# Design review: a minibinder against capsid decoration protein

The starting design is a 77-residue minibinder whose three helices meet a largely loop-built surface of its target, the capsid decoration protein.

Target sequence: MAITATSYGLNHDAAFTGMVADGQVANIVSKINDDTVTVAYGKGVVRSGEKGFKAATTNSTADNFVGVLVRELNRAYADGATFGAPVDRPASVLTAGVIWVTVAEDVVVGDAAFLRVGATQTGDFAKSAGEGVTLSVAIPGAKFLTAAKAGGLAKLSMVVGG

Starting binder: SQEEEDEALQREMYRIANENEGDKKEFGKKMYEMLKEIGGIDEKEIPYDEKKAGSLKYLNKLYAAFQRFLARRRKRQ

Backbone model:
């Protein structure tokens, strides 16, 4: 328990992926998981039709990006488990605001954010375009508000137009 | 259709990656196994390299082989 606190997102509770970070402006919409698999909370997701989302793939673009899956507040859920939005079920997607996400690369405050669309760490966030299995797309207006090592958590600030 | 089959193979590749998130070496091993199973790689051309299985260079080499395999399928019935 104490070790995870030293990797902290600078709050009194341990940060976890998909945790909405600031209580300022946050726009959250309900969308249905239109993928064929559970998509983990804290992942960036792309549009599927008008009402759905799905995991990113190598063909995804910044225009497809909808937002980040918000972890449901659940008292029975305390681990860093990879719980996610089940297929054909609605989930909360943060489209504007600040949220804790997993980073695929070392990041610093102010780095522009890229959505990982390649096969490795899909839906996590990076600071570069990558290639092949690490291919990532820049998300306009998205940036990191905290620093983190690859595999760790950083606060992502984003505004998605649509 | 051919596009639906190719999408299914792509989804399977991503499923393997997702199941092995955080373990690039295991992902590399499973990707290689899938490629051999579907006929997407010849061990003589690209041997399995356990020491490099988790490196991005090797993963990208395997992924390129996967993409070439999908391209060959477009010429097949």
């Amino acid at each position: 328990m104490a070790i995870t606190a030293t990797s902290y997102g600078l709050n009194h509770d341990a940060a976890f992926t998909g945790m909405v970070a600031d209580g300022q402006v946050a726009n959250i919409v309900s969308k249905i998981n239109d993928d064929t698999v559970t998509v983990a909370y804290g992942k960036g997701v792309v549009r599927s039709g008008e009402k759905g989302f799905k995991a990113a793939t190598t063909n995804s673009t910044a225009d497809n990006f909808v937002g980040v899956l918000v972890r449901e507040l659940n008292r029975a859920y305390a681990d860093g488990a990879t719980f996610g939005a089940p297929v054909d079920r609605p989930a909360s997607v943060l489209t504007a605001g600040v949220i804790w996400v997993t980073v695929a690369e070392d990041v610093v405050v102010g780095d522009a954010a890229f959505l990982r669309v390649g096969a490795t760490q899909t839906g996590d966030f990076a600071k570069s375009a990558g290639e092949g299995v690490t291919l990532s797309v820049a998300i306009p207006g998205a940036k990191f508000l905290t620093a983190a090592k690859a595999g760790g958590l950083a606060k992502l600030s984003m505004v998605v137009g649509g | 259709s051919q596009e639906e089959e190719d999408e299914a193979l792509q989804r399977e590749m991503y499923r393997i990656a997702n199941e092995n998130e955080g373990d690039k070496k295991e992902f590399g091993k499973k990707m290689y196994e899938m490629l051999k199973e579907i006929g997407g790689i010849d061990e003589k051309e690209i041997p399995y390299d356990e020491k490099k299985a988790g490196s991005l260079k090797y993963l990208n080499k395997l992924y390129a082989a996967f993409q070439r395999f999908l391209a060959r399928r477009r010429k097949r019935q």

All structures are modelled, and the binding effects are computed from them rather than measured.

On binder helix 1, Tyr14 lies against target Thr57, Gly118, Ala119 and Thr122 and hydrogen-bonds to the backbone of Thr58 and Val117. Binder Ala17 and, from helix 2, Phe27 also meet target Ala119, while binder Glu21 pairs with target Lys43. Helix 3 runs along target Gly132 to Thr134.

Each candidate is compared with the parent sequence, meaning the best design so far. Changes always refer to the binder.

## 1. p.Phe27Ala and p.Leu56Met

Phe27 covers target Ala119 and Thr120, and Leu56, on helix 3, rests on target Thr134. Predicted binding strength for this candidate is far lower than for the parent sequence. No reliable pose emerges. Losing the ring's packing is a plausible cause, but the two changes cannot be separated.

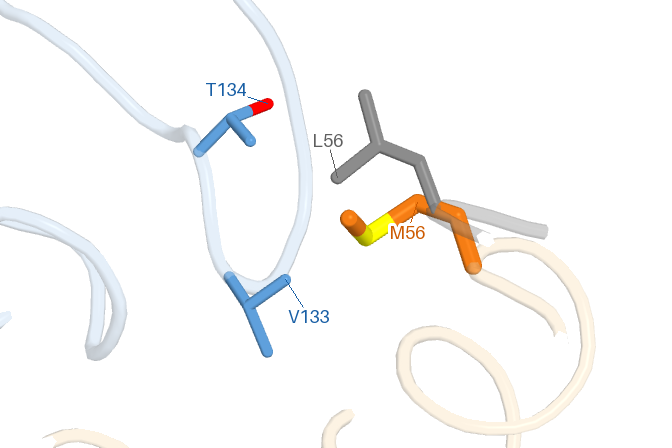
The p.Leu56Met change beside target Val133 and Thr134, with the old side chain gray, the new one orange and target residues blue. The close-ups each come from a single predicted structure, whose polar contacts are dashed; the text follows the consensus of the predictions, so the two can differ.

## 2. p.Asn60Asp

Asn60, on helix 3, hydrogen-bonds to the backbone of target Val133. The bottom line is poorer predicted binding. The binder's placement is uncertain, but aspartate lacks the amide's hydrogen-bond donor and adds a charge, which may sit badly near backbone carbonyls.

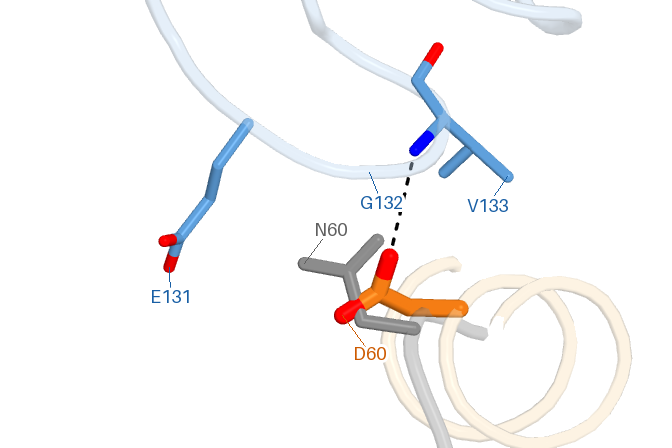
The p.Asn60Asp change with target Glu131, Gly132 and Val133.

## 3. p.Glu21Asn

Glu21, in a binder loop, forms a salt bridge with target Lys43, touches Gln121 and lies near the similarly charged Asp124. Modelling suggests that the binder retains its affinity. Asn21 only grazes target Gln121, while binder Arg11 gains a salt bridge with target Asp35. That gain and reduced repulsion may offset the lost pairing. The change is not kept.

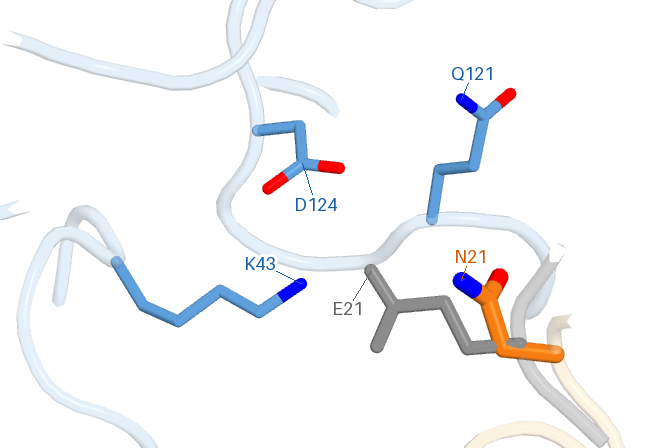
The p.Glu21Asn change with target Lys43, Gln121 and Asp124.

## 4. p.Leu56Gln

Here the leucine against target Thr134 is replaced alone. Computed binding strength seems lower than for the parent sequence. There is no dependable pose to inspect, though a polar amide may suit the threonine's methyl group less well than leucine does.

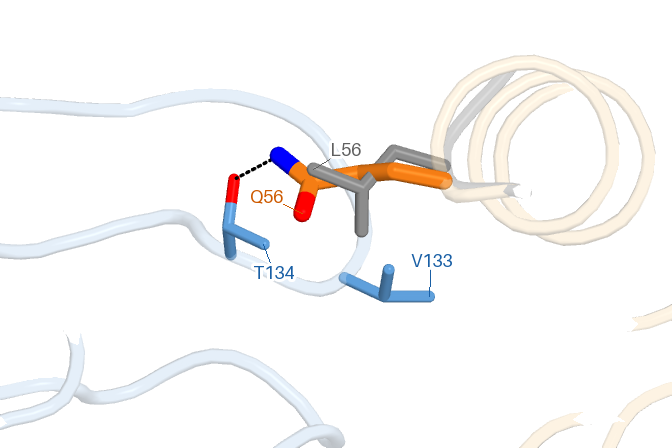
The p.Leu56Gln change beside target Val133 and Thr134.

## 5. p.Asn18Gln

Asn18, on helix 1, has no consistent contact with the target. The prediction comes down to improved binding. Gln18 lies against target Val37 and hydrogen-bonds to the Thr38 backbone, probably because an extra methylene brings its amide within reach. Binder Tyr14 also gains a hydrogen bond to the target Ala119 backbone, and binder Tyr63 now meets target Thr58. The change is carried forward.

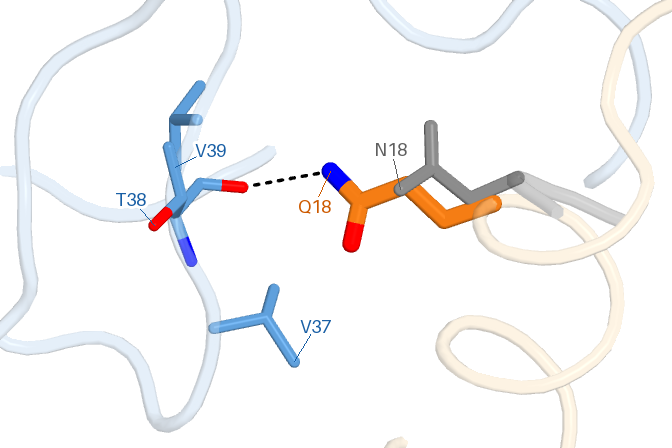
The p.Asn18Gln change with target Val37, Thr38 and Val39.

## 6. p.Tyr63Phe

Tyr63, on helix 3, hydrogen-bonds to target Thr58 and presses against Thr58, Gly132 and Val133. Modelling suggests a large gain in affinity. Phe63 keeps that packing and adds target Ala119. Binder Gln10 gains contacts with target Thr57 and Thr58, while Tyr14 gives up its recently added hydrogen bond. Without the hydroxyl, the ring may settle better between the loops and cost less to bury. The change joins the parent sequence.

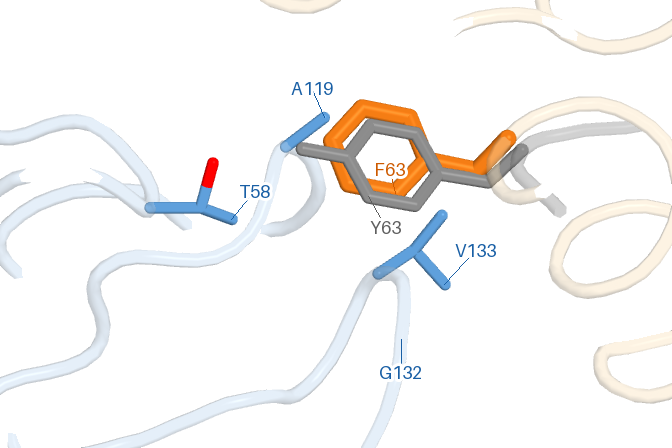
The p.Tyr63Phe change among target Thr58, Ala119, Gly132 and Val133.

## 7. p.Asn60Thr and p.Phe63Gln

Asn60 bonds to the target Val133 backbone, and Phe63 spans target Thr58, Ala119, Gly132 and Val133. Predicted binding strength falls far below that of the parent sequence. The binder cannot be placed with confidence. Threonine may be too short for the backbone bond and glutamine too polar for the ring's site, but neither effect is isolated.

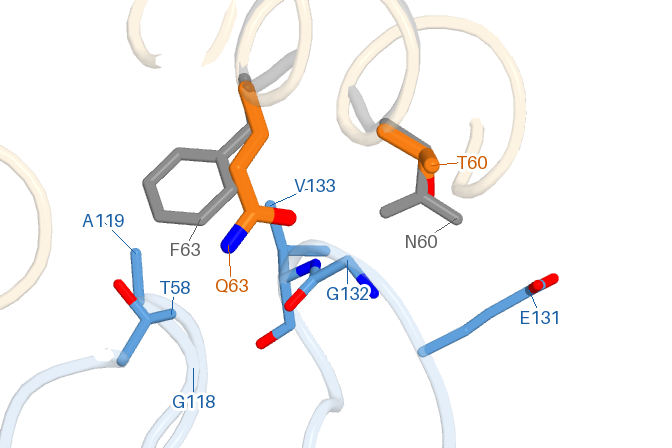
The p.Phe63Gln and p.Asn60Thr changes laid onto the parent's pose, with target Thr58, Gly118, Ala119 and Glu131 to Val133.

## 8. p.Leu56Trp and p.Phe63Asn

This candidate enlarges the side chain on target Thr134 and shrinks the one spanning target Thr58, Ala119, Gly132 and Val133. The net result is much poorer predicted binding. Trp56 reaches target Thr120, Val133 and Thr134, but Asn63 keeps only Val133. Other contacts shift: binder Met13 meets target Ala119, for example, and Gln18 loses its backbone bond. The added contacts apparently cannot replace the ring at position 63, although tryptophan could carry its own cost.

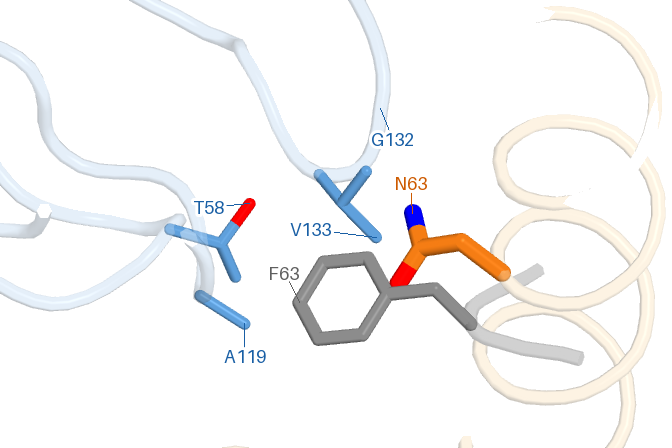
The p.Phe63Asn change with target Thr58, Ala119, Gly132 and Val133.

## 9. p.Lys51Glu

Lys51 sits in a binder loop without a lasting target contact. In the model, the binder holds its affinity. Glu51 finds no steady partner either, so the position is probably too remote for the charge reversal to matter. The parent sequence keeps lysine.

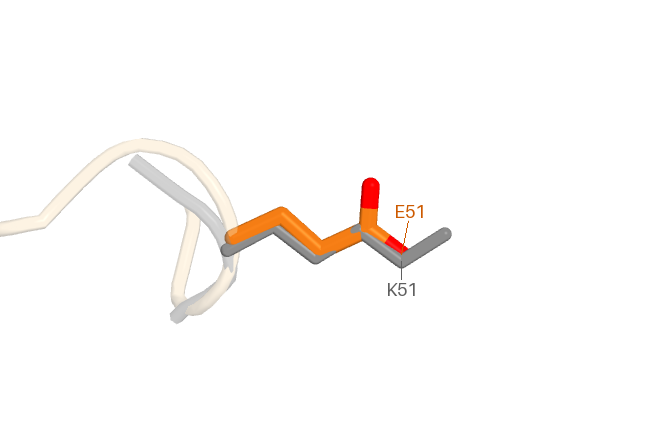
The p.Lys51Glu change, with no target residue near enough to draw.

## 10. p.Gln10Glu

Gln10, on helix 1, touches target Thr57 and hydrogen-bonds to Thr58. Binding strength is expected to be lower than for the parent sequence. Glu10 keeps the Thr57 contact but loses the hydrogen bond, and binder Phe63 slips off target Gly132. Because the two side chains are similar in shape, the lost donor or the added charge is the likely cause.

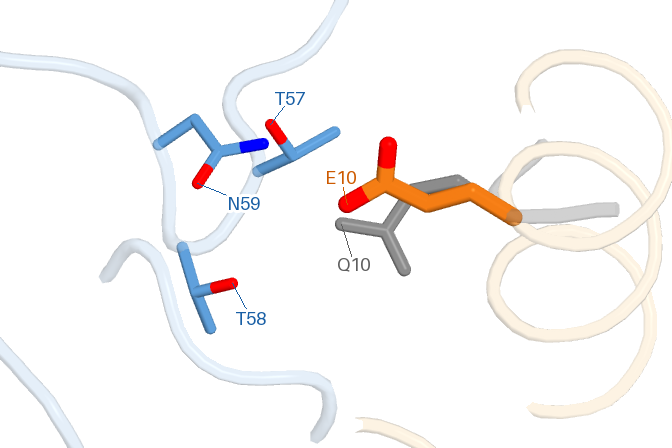
The p.Gln10Glu change with target Thr57, Thr58 and Asn59.

## 11. p.Tyr14Leu

Tyr14 nestles among target Thr57, Gly118, Ala119 and Thr122, bonding to the backbone of Thr58 and Val117. The computed verdict is much poorer binding. No trustworthy pose results. Leucine is hydrophobic but has neither a flat ring nor a hydroxyl, so it presumably cannot link the two target loops.

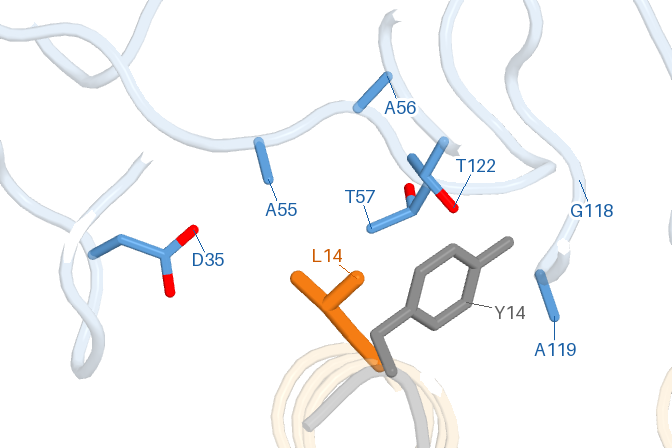
The p.Tyr14Leu change among target residues including Thr57, Gly118, Ala119 and Thr122.

## 12. p.Arg11Ser and p.Tyr14Asn

Arg11, on helix 1, leans on target Thr36, and Tyr14 bridges the target's Thr58 and Val117 loops. Modelling suggests a large loss of affinity. The pose is unresolved. Asparagine can form hydrogen bonds but probably lacks tyrosine's reach, and shortening Arg11 may also contribute.

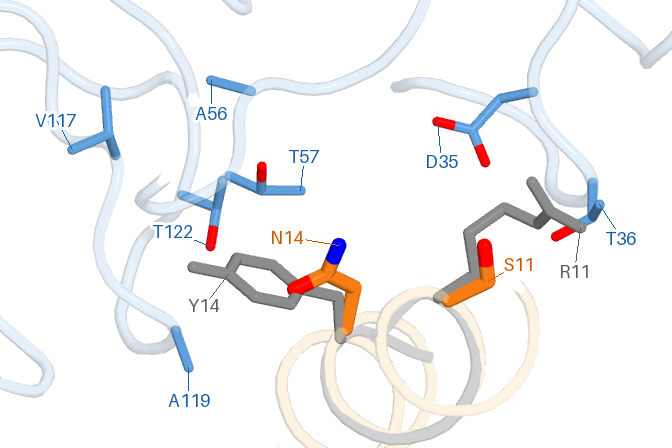
The p.Tyr14Asn and p.Arg11Ser changes laid onto the parent's pose, with target residues including Thr36, Thr57, Val117 and Ala119.

## 13. p.Leu59Ala

Leu59, on helix 3, sits against target Val133. Modelled binding strength seems lower than for the parent sequence. Ala59 scarcely reaches the valine, binder Glu21 loses its salt bridge, and binder Phe27 leaves target Ala119. Leucine's bulk may both cover the valine and help seat the binder.

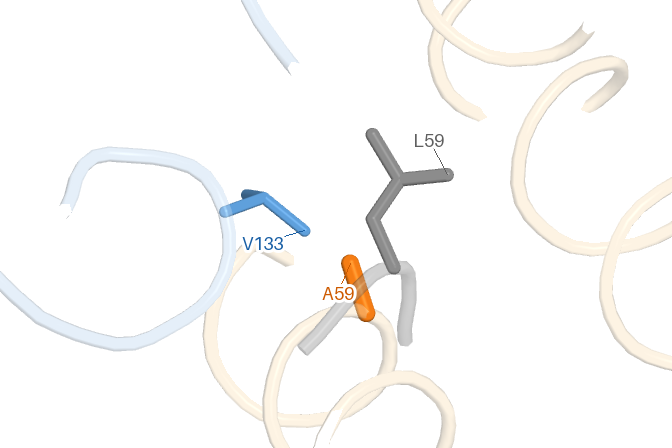
The p.Leu59Ala change beside target Val133.

## 14. p.Phe27Met and p.Ala64Asn

Phe27 contacts target Ala119 and Thr120, while Ala64, on helix 3, has no regular partner. The upshot is improved predicted binding. Met27 keeps the Thr120 contact, and Asn64 just brushes target Gly132. Binder Gln18 switches its hydrogen bond from target Thr38 to Thr122, and binder Arg15 leaves target Val37. Glu21 trades its salt bridge for contact with target Thr120 and a bond to the Gln121 backbone. A better fit around that loop may explain the gain, but neither change can be credited alone. Both are carried forward.

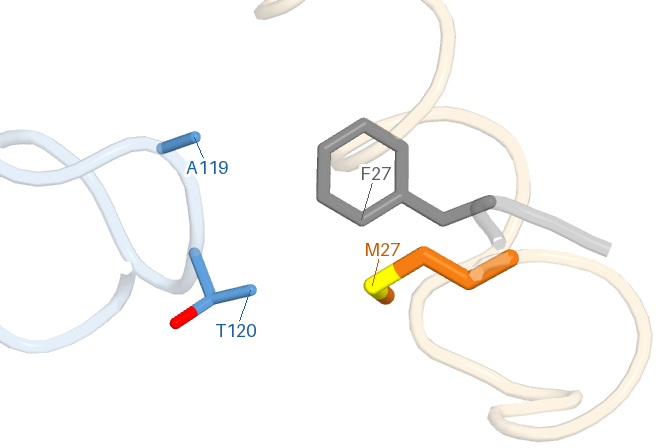
The p.Phe27Met change with target Ala119 and Thr120.

## 15. p.Tyr14Ser

Tyr14 now lies against target Thr57, Gly118 and Ala119, still bonding to the Thr58 and Val117 backbone. Modelling indicates that the binder loses much of its affinity. It finds no settled pose. Serine keeps a hydroxyl but is probably too short to place it or to fill the ring's space.

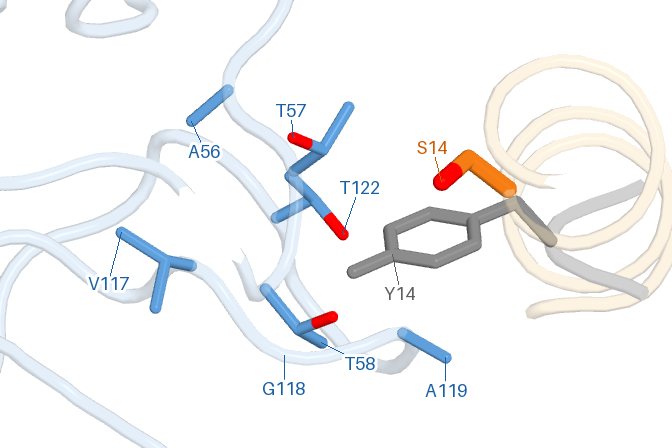
The p.Tyr14Ser change with target Ala56 to Thr58, Val117 to Ala119 and Thr122.

## 16. p.Glu21Tyr and p.Met27Ala

Both original residues touch target Thr120, and Glu21 also bonds to the target Gln121 backbone. Predicted binding strength is far lower than for the parent sequence. Tyr21 rests on target Thr120 and Gln121 without the hydrogen bond, and Ala27 makes no stable contact. Either loss could matter. Both candidates with Ala27 fare badly, but each carries a second change.

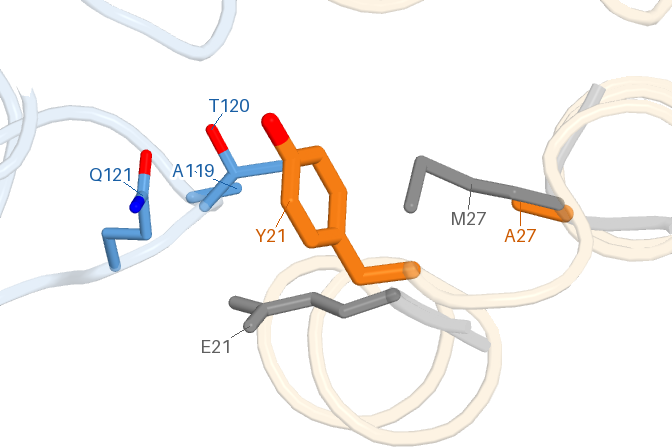
The p.Glu21Tyr and p.Met27Ala changes with target Ala119, Thr120 and Gln121.

## The resulting design

The best design is candidate 14, which carries p.Asn18Gln, p.Phe27Met, p.Tyr63Phe and p.Ala64Asn. It is predicted to bind far better than the start, and its interface is modelled with confidence.

Final binder: SQEEEDEALQREMYRIAQENEGDKKEMGKKMYEMLKEIGGIDEKEIPYDEKKAGSLKYLNKLFNAFQRFLARRRKRQ

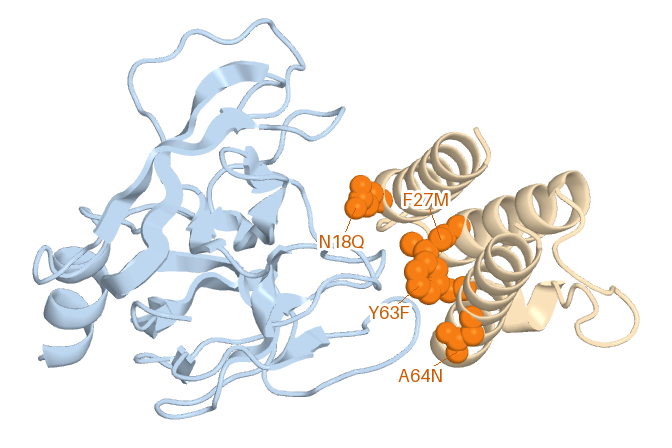
The final complex, with the target pale blue, the binder pale orange and side chains that differ from the start as orange spheres.

## What this target wants from a binder

The predictions favor two aromatic anchors against the target's small loop residues. Binder position 14 wants tyrosine, whose ring and hydroxyl link the target's Thr58 and Val117 loops. Position 63 does best with phenylalanine, spanning target Thr58, Ala119, Gly132 and Val133.

Around these, the models prefer neutral amides on the binder: Asn60 for the target Val133 backbone, the longer glutamine at 18, and glutamine at 10. They also favor leucine at 56 and 59, although positions 10, 56 and 59 are not among the final model's steady contacts. Near target Thr120, binder Met27 is favored in combination with Asn64, and Glu21 supplies a backbone hydrogen bond.

The predictions argue against smaller side chains at 14 or 59, acids at 10 or 60, and glutamine at 56. Amides at 63 and alanine at 27 also look unfavorable, though that evidence comes only from paired changes.